Substitutions in a minibinder against a Halomonas acetyltransferase

Target, a GNAT family acetyltransferase from Halomonas (possibly one domain of it): MERLALQKMDDVRFAERLILGNMQADYMRHDMKWDSNQFAKSWLETTNYALKNGKQTIGLVRVKIQAELFYLIDLQVMESWRGQGVGSKVLDEVRYKAREANCVALRLKVFADSEAVQLYLRKGFQTVKQEGALLFMEARL

Starting binder, 68 residues: MTEEERKELIELMRDFFSDPNLLEEYKEAIRKAINEGASPEEILKALRDYEEWTRSKDPFSFKKKDDQ

This is the structural model for those sequences.
């Protein structure tokens, strides 16, 4: 792994394909249906990054800041790059960006049966609410 | 604070503290802020942000674990 960076990007079709490729089984397992129109609206309200390793795009990060709260809307890593600590390093960068923006907390949603829950717990997130299969997690800064 | 905002605050507080899916530890954090003198405006803002976060209907994108 050379050098991880977040680079602003505007390729919504690429992002949609990546998210669906990564998440379709999770959506099916939890009876959730993807809504492309809602995604397109969300895209306009978020800051959207390609996750880069050198010049190679290896994932997607989407965030939203509102009222001193930093929302991690998406963190997607391409399959060939999983299991290499990429998510942890991205969360360190996300935390840094949130502090630079004077945010007081990070927030996200995650499926309760996702392996990512353990990563979030290790990075200082705690569960605020569970509604069905969905956890709402927050890390105070 | 406007009368409309006061009515909203009362409703949001009722909904927040009666939510069976909200962990008690988080309810206690809001109670602590109130007891420590957070203004009605600060509490209203916090509860609005909470409601927007938890009631959002945009597709959420959650990553698979990738840190091993």
């Amino acid at each position: 792994m050379e050098r991880l960076a977040l680079q602003k990007m505007d390729d919504v079709r690429f992002a949609e394909r990546l998210i669906l490729g990564n998440m379709q089984a999770d959506y099916m397992r939890h009876d959730m249906k993807w809504d492309s129109n809602q995604f397109a609206k969300s895209w306009l309200e978020t800051t959207n990054y390609a996750l880069k390793n050198g010049k190679q795009t290896i994932g997607l990060v989407r965030v939203k800041i509102q009222a001193e709260l930093f929302y991690l809307i998406d963190l997607q890593v391409m399959e060939s790059w999983r299991g290499q600590g990429v998510g942890s390093k991205v969360l360190d960068e996300v935390r840094y960006k949130a502090r630079e923006a004077n945010c007081v907390a990070l927030r996200l949603k995650v499926f309760a049966d996702s392996e990512a829950v353990q990563l979030y717990l290790r990075k200082g997130f705690q569960t605020v609410k569970q509604e069905g299969a969905l956890l709402f997690m927050e890390a105070r800064l | 604070m406007t009368e409309e905002e006061r009515k909203e605050l009362i409703e949001l507080m009722r909904d927040f503290f009666s939510d069976p899916n909200l962990l008690e530890e988080y309810k206690e954090a809001i109670r602590k802020a109130i007891n420590e003198g957070a203004s009605p405006e600060e509490i209203l803002k916090a509860l609005r942000d909470y409601e927007e976060w938890t009631r959002s209907k945009d597709p959420f994108s959650f990553k698979k674990k990738d840190d091993q």

The site centered on the target strands carrying Tyr71, Arg107, Val128 and Phe136, and extended to target Met32 and Trp34. All structures and binding outcomes here were computed, not measured. Each trial altered the best design so far, the incumbent, and was compared with it. Substitutions always refer to the binder.

Trial 1 combined Trp53Tyr, in the third helix, with Phe60Val, in the strand, and the modelled interface deteriorated sharply. No reliable pose emerged. Trp53 had lain against target Tyr71, Arg107, Val128, Phe136 and Met137, and Phe60 against target Met32, Lys109, Phe111 and Leu134. Shrinking both probably removed too much buried surface.

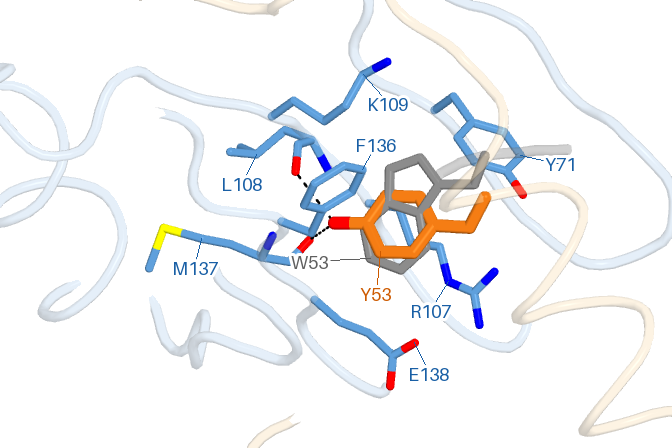
Trp53Tyr near target Tyr71, Arg107 and Phe136, with the old side chain gray, the new one orange and target residues blue. Only one of the repeated predictions is pictured each time, with dashes for its possible hydrogen bonds; some don't hold up in repeat predictions, and the text doesn't count them.

Trial 2 made Trp53Tyr, Pro59Phe and Ser61Leu, and the modelled interface deteriorated. The binder shifted, and Tyr53 gained hydrogen bonds to the target backbone but lost packing on target Val128. Phe59 left target Trp34 and Phe39, which Leu61 took over. The new contacts apparently did not compensate for the old.

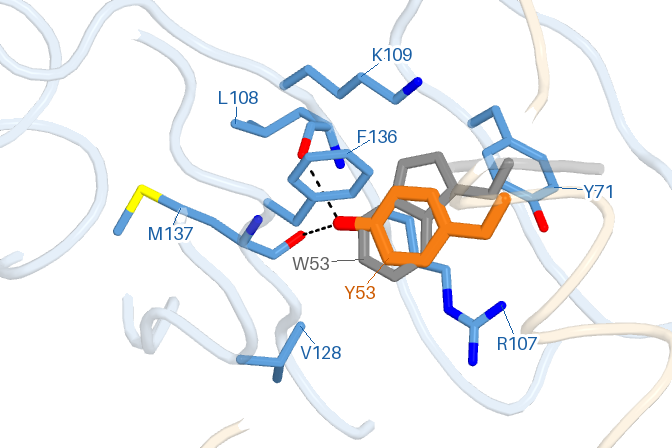
Trp53Tyr with target Tyr71, Arg107, Lys109 and Phe136.

In trial 3, Glu52Leu and Lys63Tyr left the modelled interface about level. Leu52, in the third helix, gave up a salt bridge to target Lys64 and a hydrogen bond to target Gln66, while loop residue Tyr63 settled against target Leu75 and Ala116. Loss and gain may have cancelled.

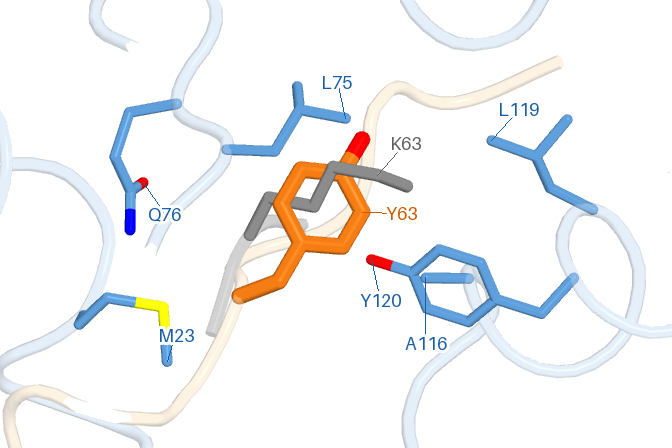
Lys63Tyr with target Leu75 and Ala116.

Trial 4 paired Lys45Glu with Pro59Leu, and the modelled interface held steady. Helix residue 45 drew away from target Ala67, and loop residue 59 exchanged target Trp34 and Phe39 for Met32, trading one nonpolar contact for another.

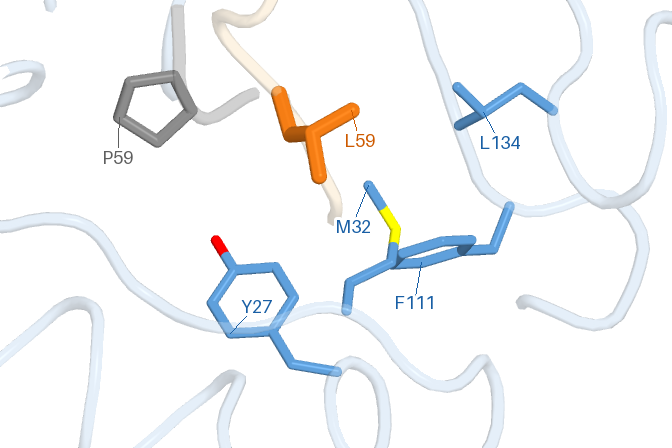
Pro59Leu with target Tyr27 and Met32, the old binder laid onto the new pose.

With Glu52Gln and Thr54Gln in trial 5, the modelled interface was essentially unchanged. Gln52 kept the hydrogen bond to target Gln66 without the salt bridge, again suggesting that this charge was dispensable. Its helix neighbor Gln54 swapped packing on target Phe136 for a hydrogen bond to target Lys129.

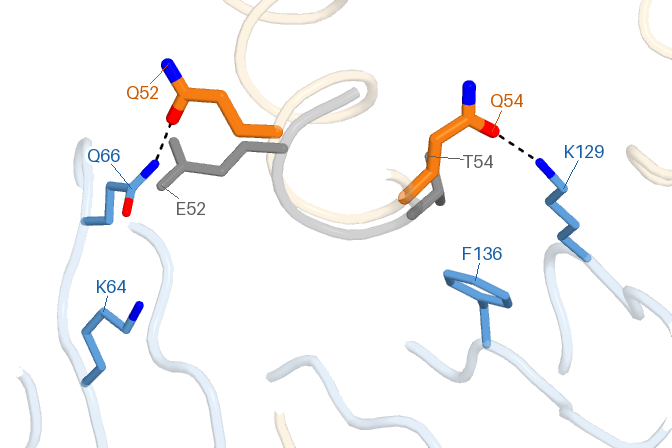
Thr54Gln and Glu52Gln with target Lys64, Gln66, Lys129 and Phe136.

Trial 6 introduced the loop substitutions Asp58Glu and Gln68Ile, with little effect on the modelled interface. Residue 58 traded a hydrogen bond to target Ser42 for a salt bridge to target Lys64, but also approached the like charge of target Glu45. Ile68 found no lasting contact.

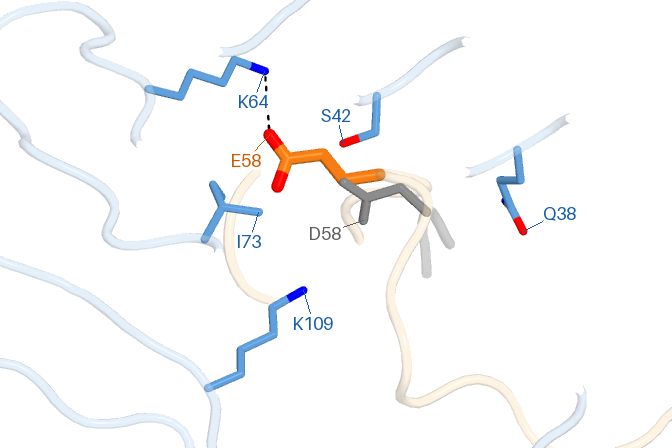
Asp58Glu with target Ser42 and Lys64.

Trial 7 brought Asn21Arg, Leu23Tyr and Lys65Tyr, all in loops, and the modelled interface deteriorated greatly, with no dependable pose. Asn21 had rested on target Lys129, Leu23 had paired its backbone with target Val128, and Lys65 had touched target Glu115. Repulsion from that lysine or crowding beside the valine might explain the result.

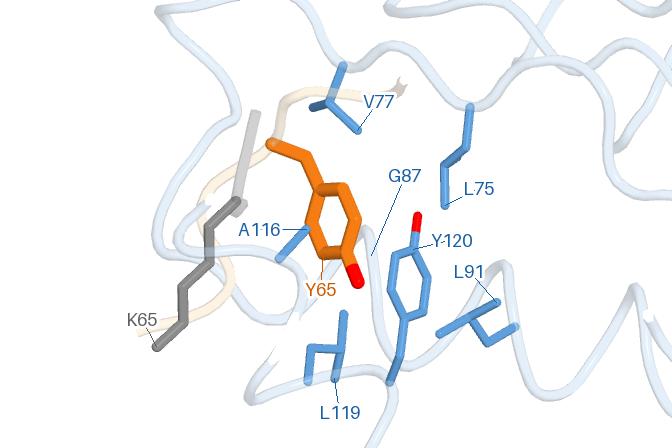
Lys65Tyr with target Leu75, Val77 and Leu91.

Trial 8 made Leu23Thr and Phe60Trp, and the modelled interface improved greatly. Thr23 kept the backbone pairing with target Val128 and added hydrogen bonds to the backbone of target Thr127 and Val128, as a short side chain with a hydroxyl can beside an exposed strand. The broader Trp60 covered target Tyr27, Met32, Trp34 and Leu134. In the shifted pose, binder Pro59 and Ser61 paired backbones with target Asp35 and Lys33, and binder Asp58 formed a salt bridge with target Lys109. Neither substitution could be credited alone, and both passed into the new incumbent.

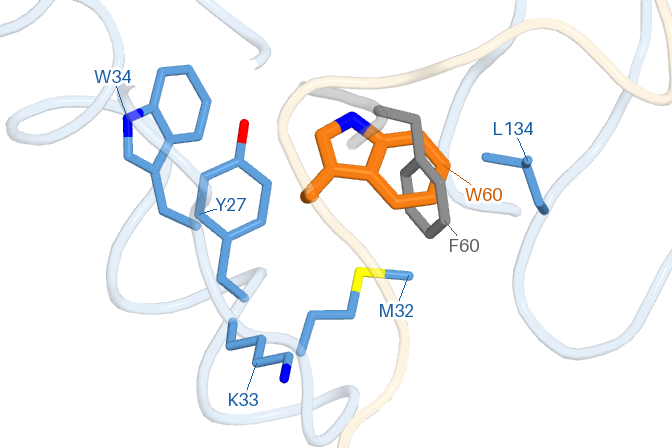
Phe60Trp with target Tyr27, Met32 and Trp34, the old binder laid onto the new pose.

Under Leu22Phe and Trp53Tyr in trial 9, the modelled interface deteriorated severely and the binder could not be placed reliably. Loop residue Leu22 and Trp53 had both touched target Val128, so enlarging one while shrinking the other may have spoiled the fit there.

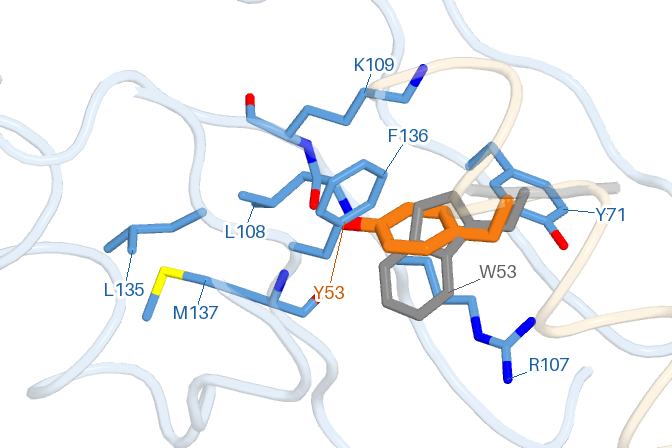
Trp53Tyr with target Tyr71, Arg107 and Phe136, the variant laid onto the earlier pose.

Trial 10 combined Thr23Glu, Thr54Tyr and Lys63Tyr, and the modelled interface deteriorated steeply, again without a credible pose. Glutamate lacked the hydroxyl suited to the target backbone near Thr127. Bulky rings also replaced Thr54, against target Phe136, and Lys63, now paired with target Asp31, so the cause remained open.

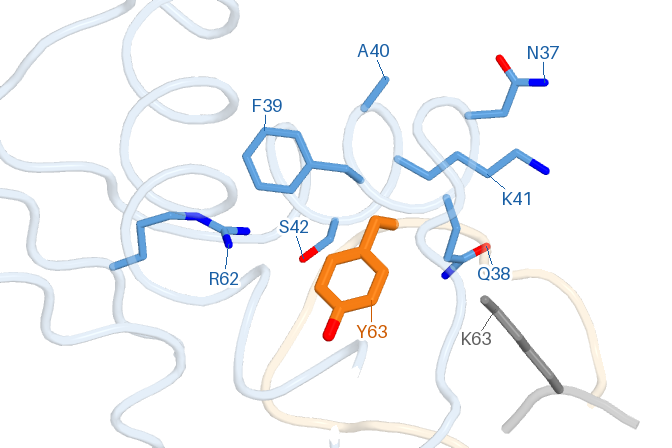
Lys63Tyr with target Gln38, Phe39 and Ser42, the variant laid onto the earlier pose.

Tyr50His and Lys63Met followed in trial 11, and the modelled interface deteriorated. Helix residue 50 only grazed the target in either form. Met63 abandoned the backbone pairing with target Asp31 for target Leu75 and Tyr120, the binder moved, and its Asp58 lost the salt bridge to target Lys109. Methionine may have drawn the tail toward a competing nonpolar patch.

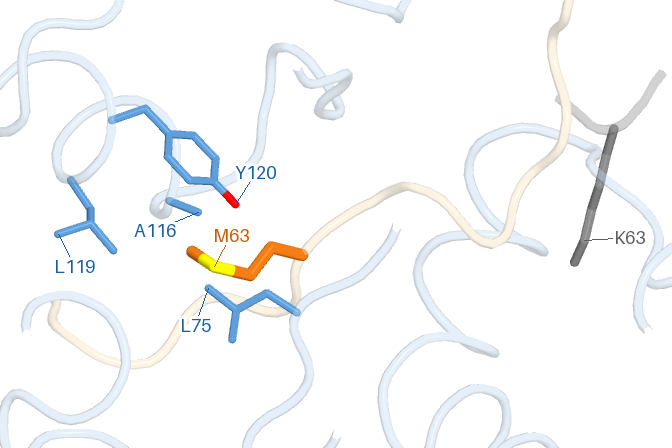
Lys63Met with target Leu75 and Tyr120, the old binder laid onto the new pose.

Trial 12 made Leu22Val, Asp49His and Asp58Asn, and the modelled interface improved. His49, in the third helix, added target Ala67 to the existing contact with target Leu69, a nonpolar pair plausibly better suited to a ring than a carboxylate. Val22 eased away from target Val128, which binder Tyr50 now packed against, and Asn58 held target Lys109 by a hydrogen bond instead of a salt bridge. All three were carried forward, their separate contributions unknown.

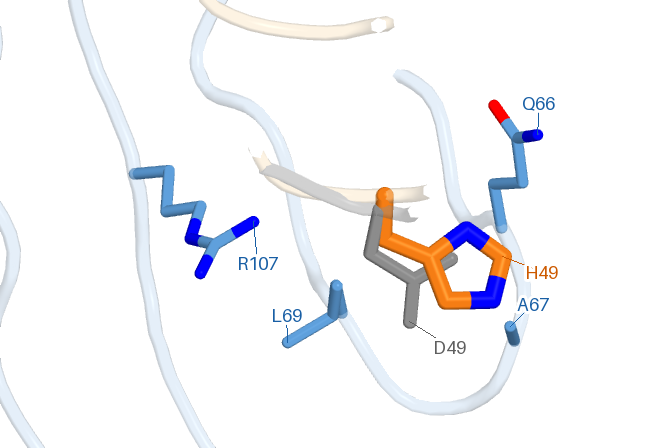
Asp49His with target Ala67 and Leu69.

In trial 13, Glu25Asp, Tyr26Met and Asn58Ser made the modelled interface deteriorate markedly. In the second helix, residue 25 still only brushed target Gln126, while Met26 stayed on target Val128 but lost the hydrogen bond to target Arg107. The shorter Ser58 no longer bonded to target Lys109. Losing the ring, the lysine contact or both could have been responsible.

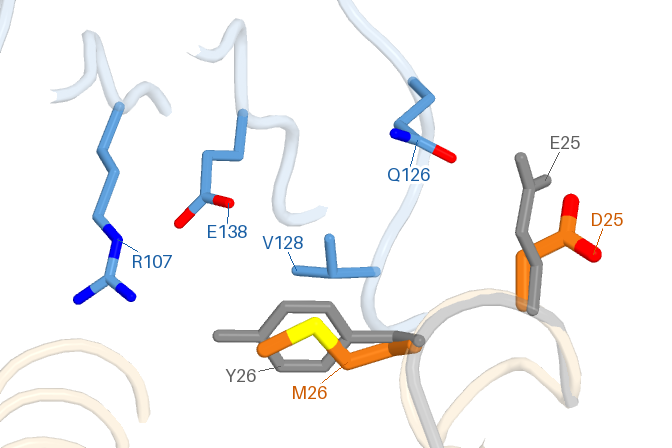
Tyr26Met and Glu25Asp with target Arg107, Gln126 and Val128.

Trial 14 introduced Tyr26Arg and Gln68Arg, and the modelled interface deteriorated substantially. Arg26 gained a salt bridge to target Glu138 but put positive charge beside target Arg107, and the pose shifted. Residue 68 had no lasting contact before or after, making position 26 the likelier cause.

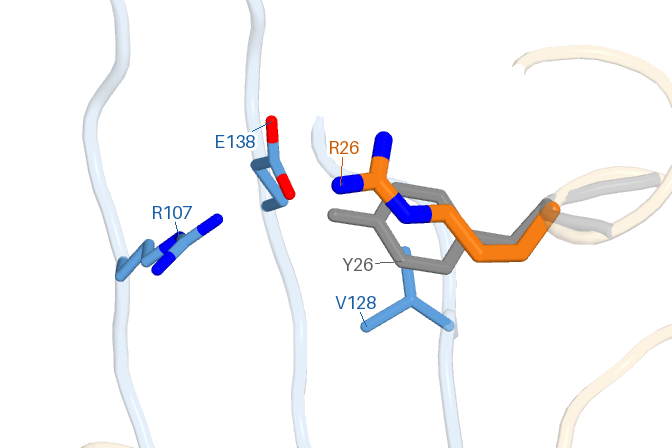
Tyr26Arg with target Arg107, Val128 and Glu138.

With Tyr50Phe and Asn58Asp in trial 15, the modelled interface improved. Phe50 kept its packing on target Val128 and extended it to target Lys129, perhaps fitting more easily without a hydroxyl to bury. Asp58, the original residue, restored the salt bridge to target Lys109. Although binder Thr23 lost one hydrogen bond, this pair became part of the incumbent.

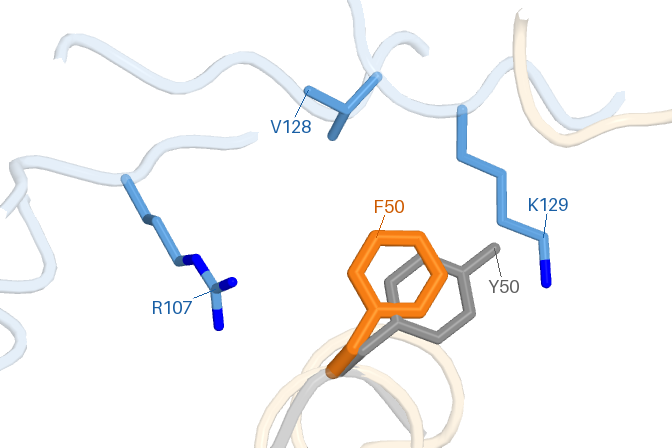
Tyr50Phe with target Arg107, Val128 and Lys129.

Trial 16 paired Glu25Gln with Tyr26Phe, and the modelled interface stayed much the same. Gln25 gained a hydrogen bond to target Gln126, while Phe26 lost the one to target Arg107 and remained on target Val128. Beside the methionine and arginine results, this suggested that the ring mattered more than its hydroxyl, though the new bond may have masked a cost.

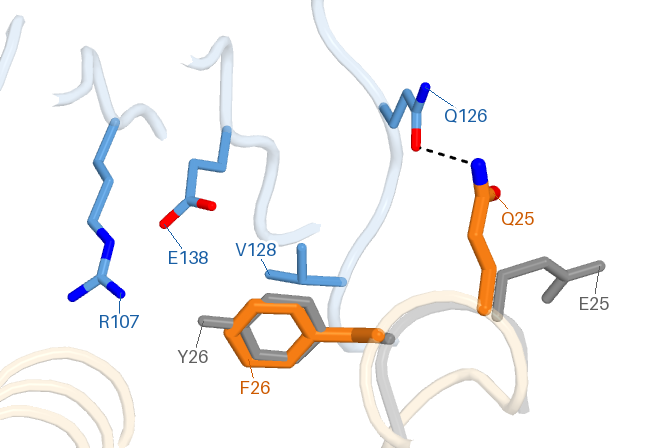
Tyr26Phe and Glu25Gln with target Arg107, Gln126 and Val128.

Trial 17 made His49Tyr and Trp53Val, and the modelled interface deteriorated drastically, leaving no trustworthy pose. Valine could hardly span the surface that tryptophan had covered between target Tyr71, Val128 and Phe136. The larger Tyr49 might also have crowded target Ala67 and Leu69.

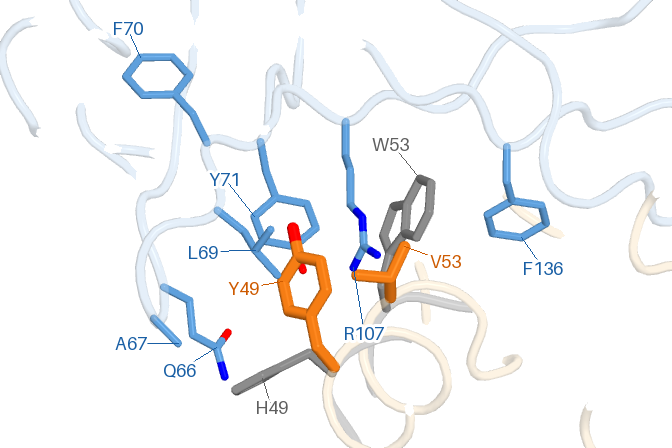
Trp53Val and His49Tyr with target Leu69, Tyr71 and Phe136, the variant laid onto the earlier pose.

In trial 18, Val22Glu and Trp60Gln caused the modelled interface to deteriorate heavily. Glu22 still lay against target Lys129, without a salt bridge. Gln60 lost the packing on target Tyr27 and Met32, the binder shifted, and its backbone pairing with target Lys33 and Asp35 disappeared. The large ring had probably helped hold that strand in place.

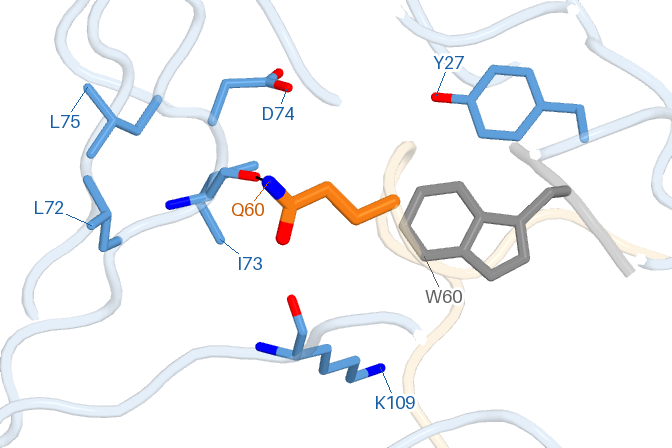
Trp60Gln with target Tyr27, Ile73 and Asp74, the old binder laid onto the new pose.

The best design came from trial 15 and carried Leu22Val, Leu23Thr, Asp49His, Tyr50Phe and Phe60Trp. Its modelled interface was confidently predicted and greatly improved over the start.

Final binder: MTEEERKELIELMRDFFSDPNVTEEYKEAIRKAINEGASPEEILKALRHFEEWTRSKDPWSFKKKDDQ

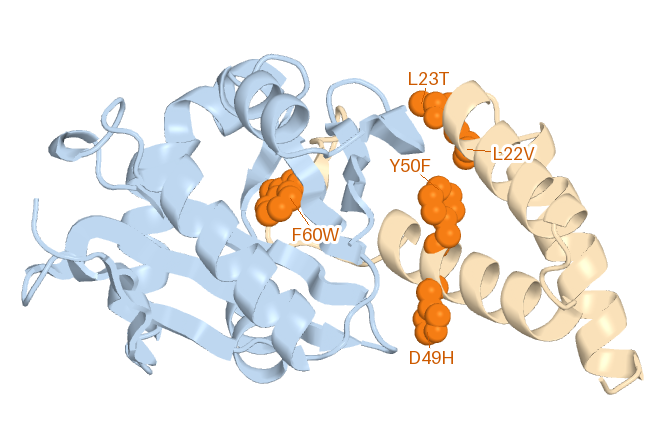
The final complex, with the target pale blue, the binder pale orange and side chains differing from the start as orange spheres.

For this target, the predictions favored two large aromatic anchors on the binder: Trp53 against target Tyr71, Arg107 and Phe136, and Trp60 against target Tyr27 and Met32. They also favored backbone pairing at both ends of the site, with binder Thr23 beside target Thr127 and Val128, and binder residues 59, 61 and 63 along target Asp31 to Asp35. The preferred supporting side chains were an uncharged aromatic ring at binder position 26 and phenylalanine at 50, both on target Val128, valine at 22, histidine at 49, and aspartate at 58 facing target Lys109. Position 52 tolerated change. The predictions disfavored smaller residues at 53 or 60, long or bulky ones at 23, and positive charge beside target Arg107. Because substitutions always came in groups, each preference remained an inference.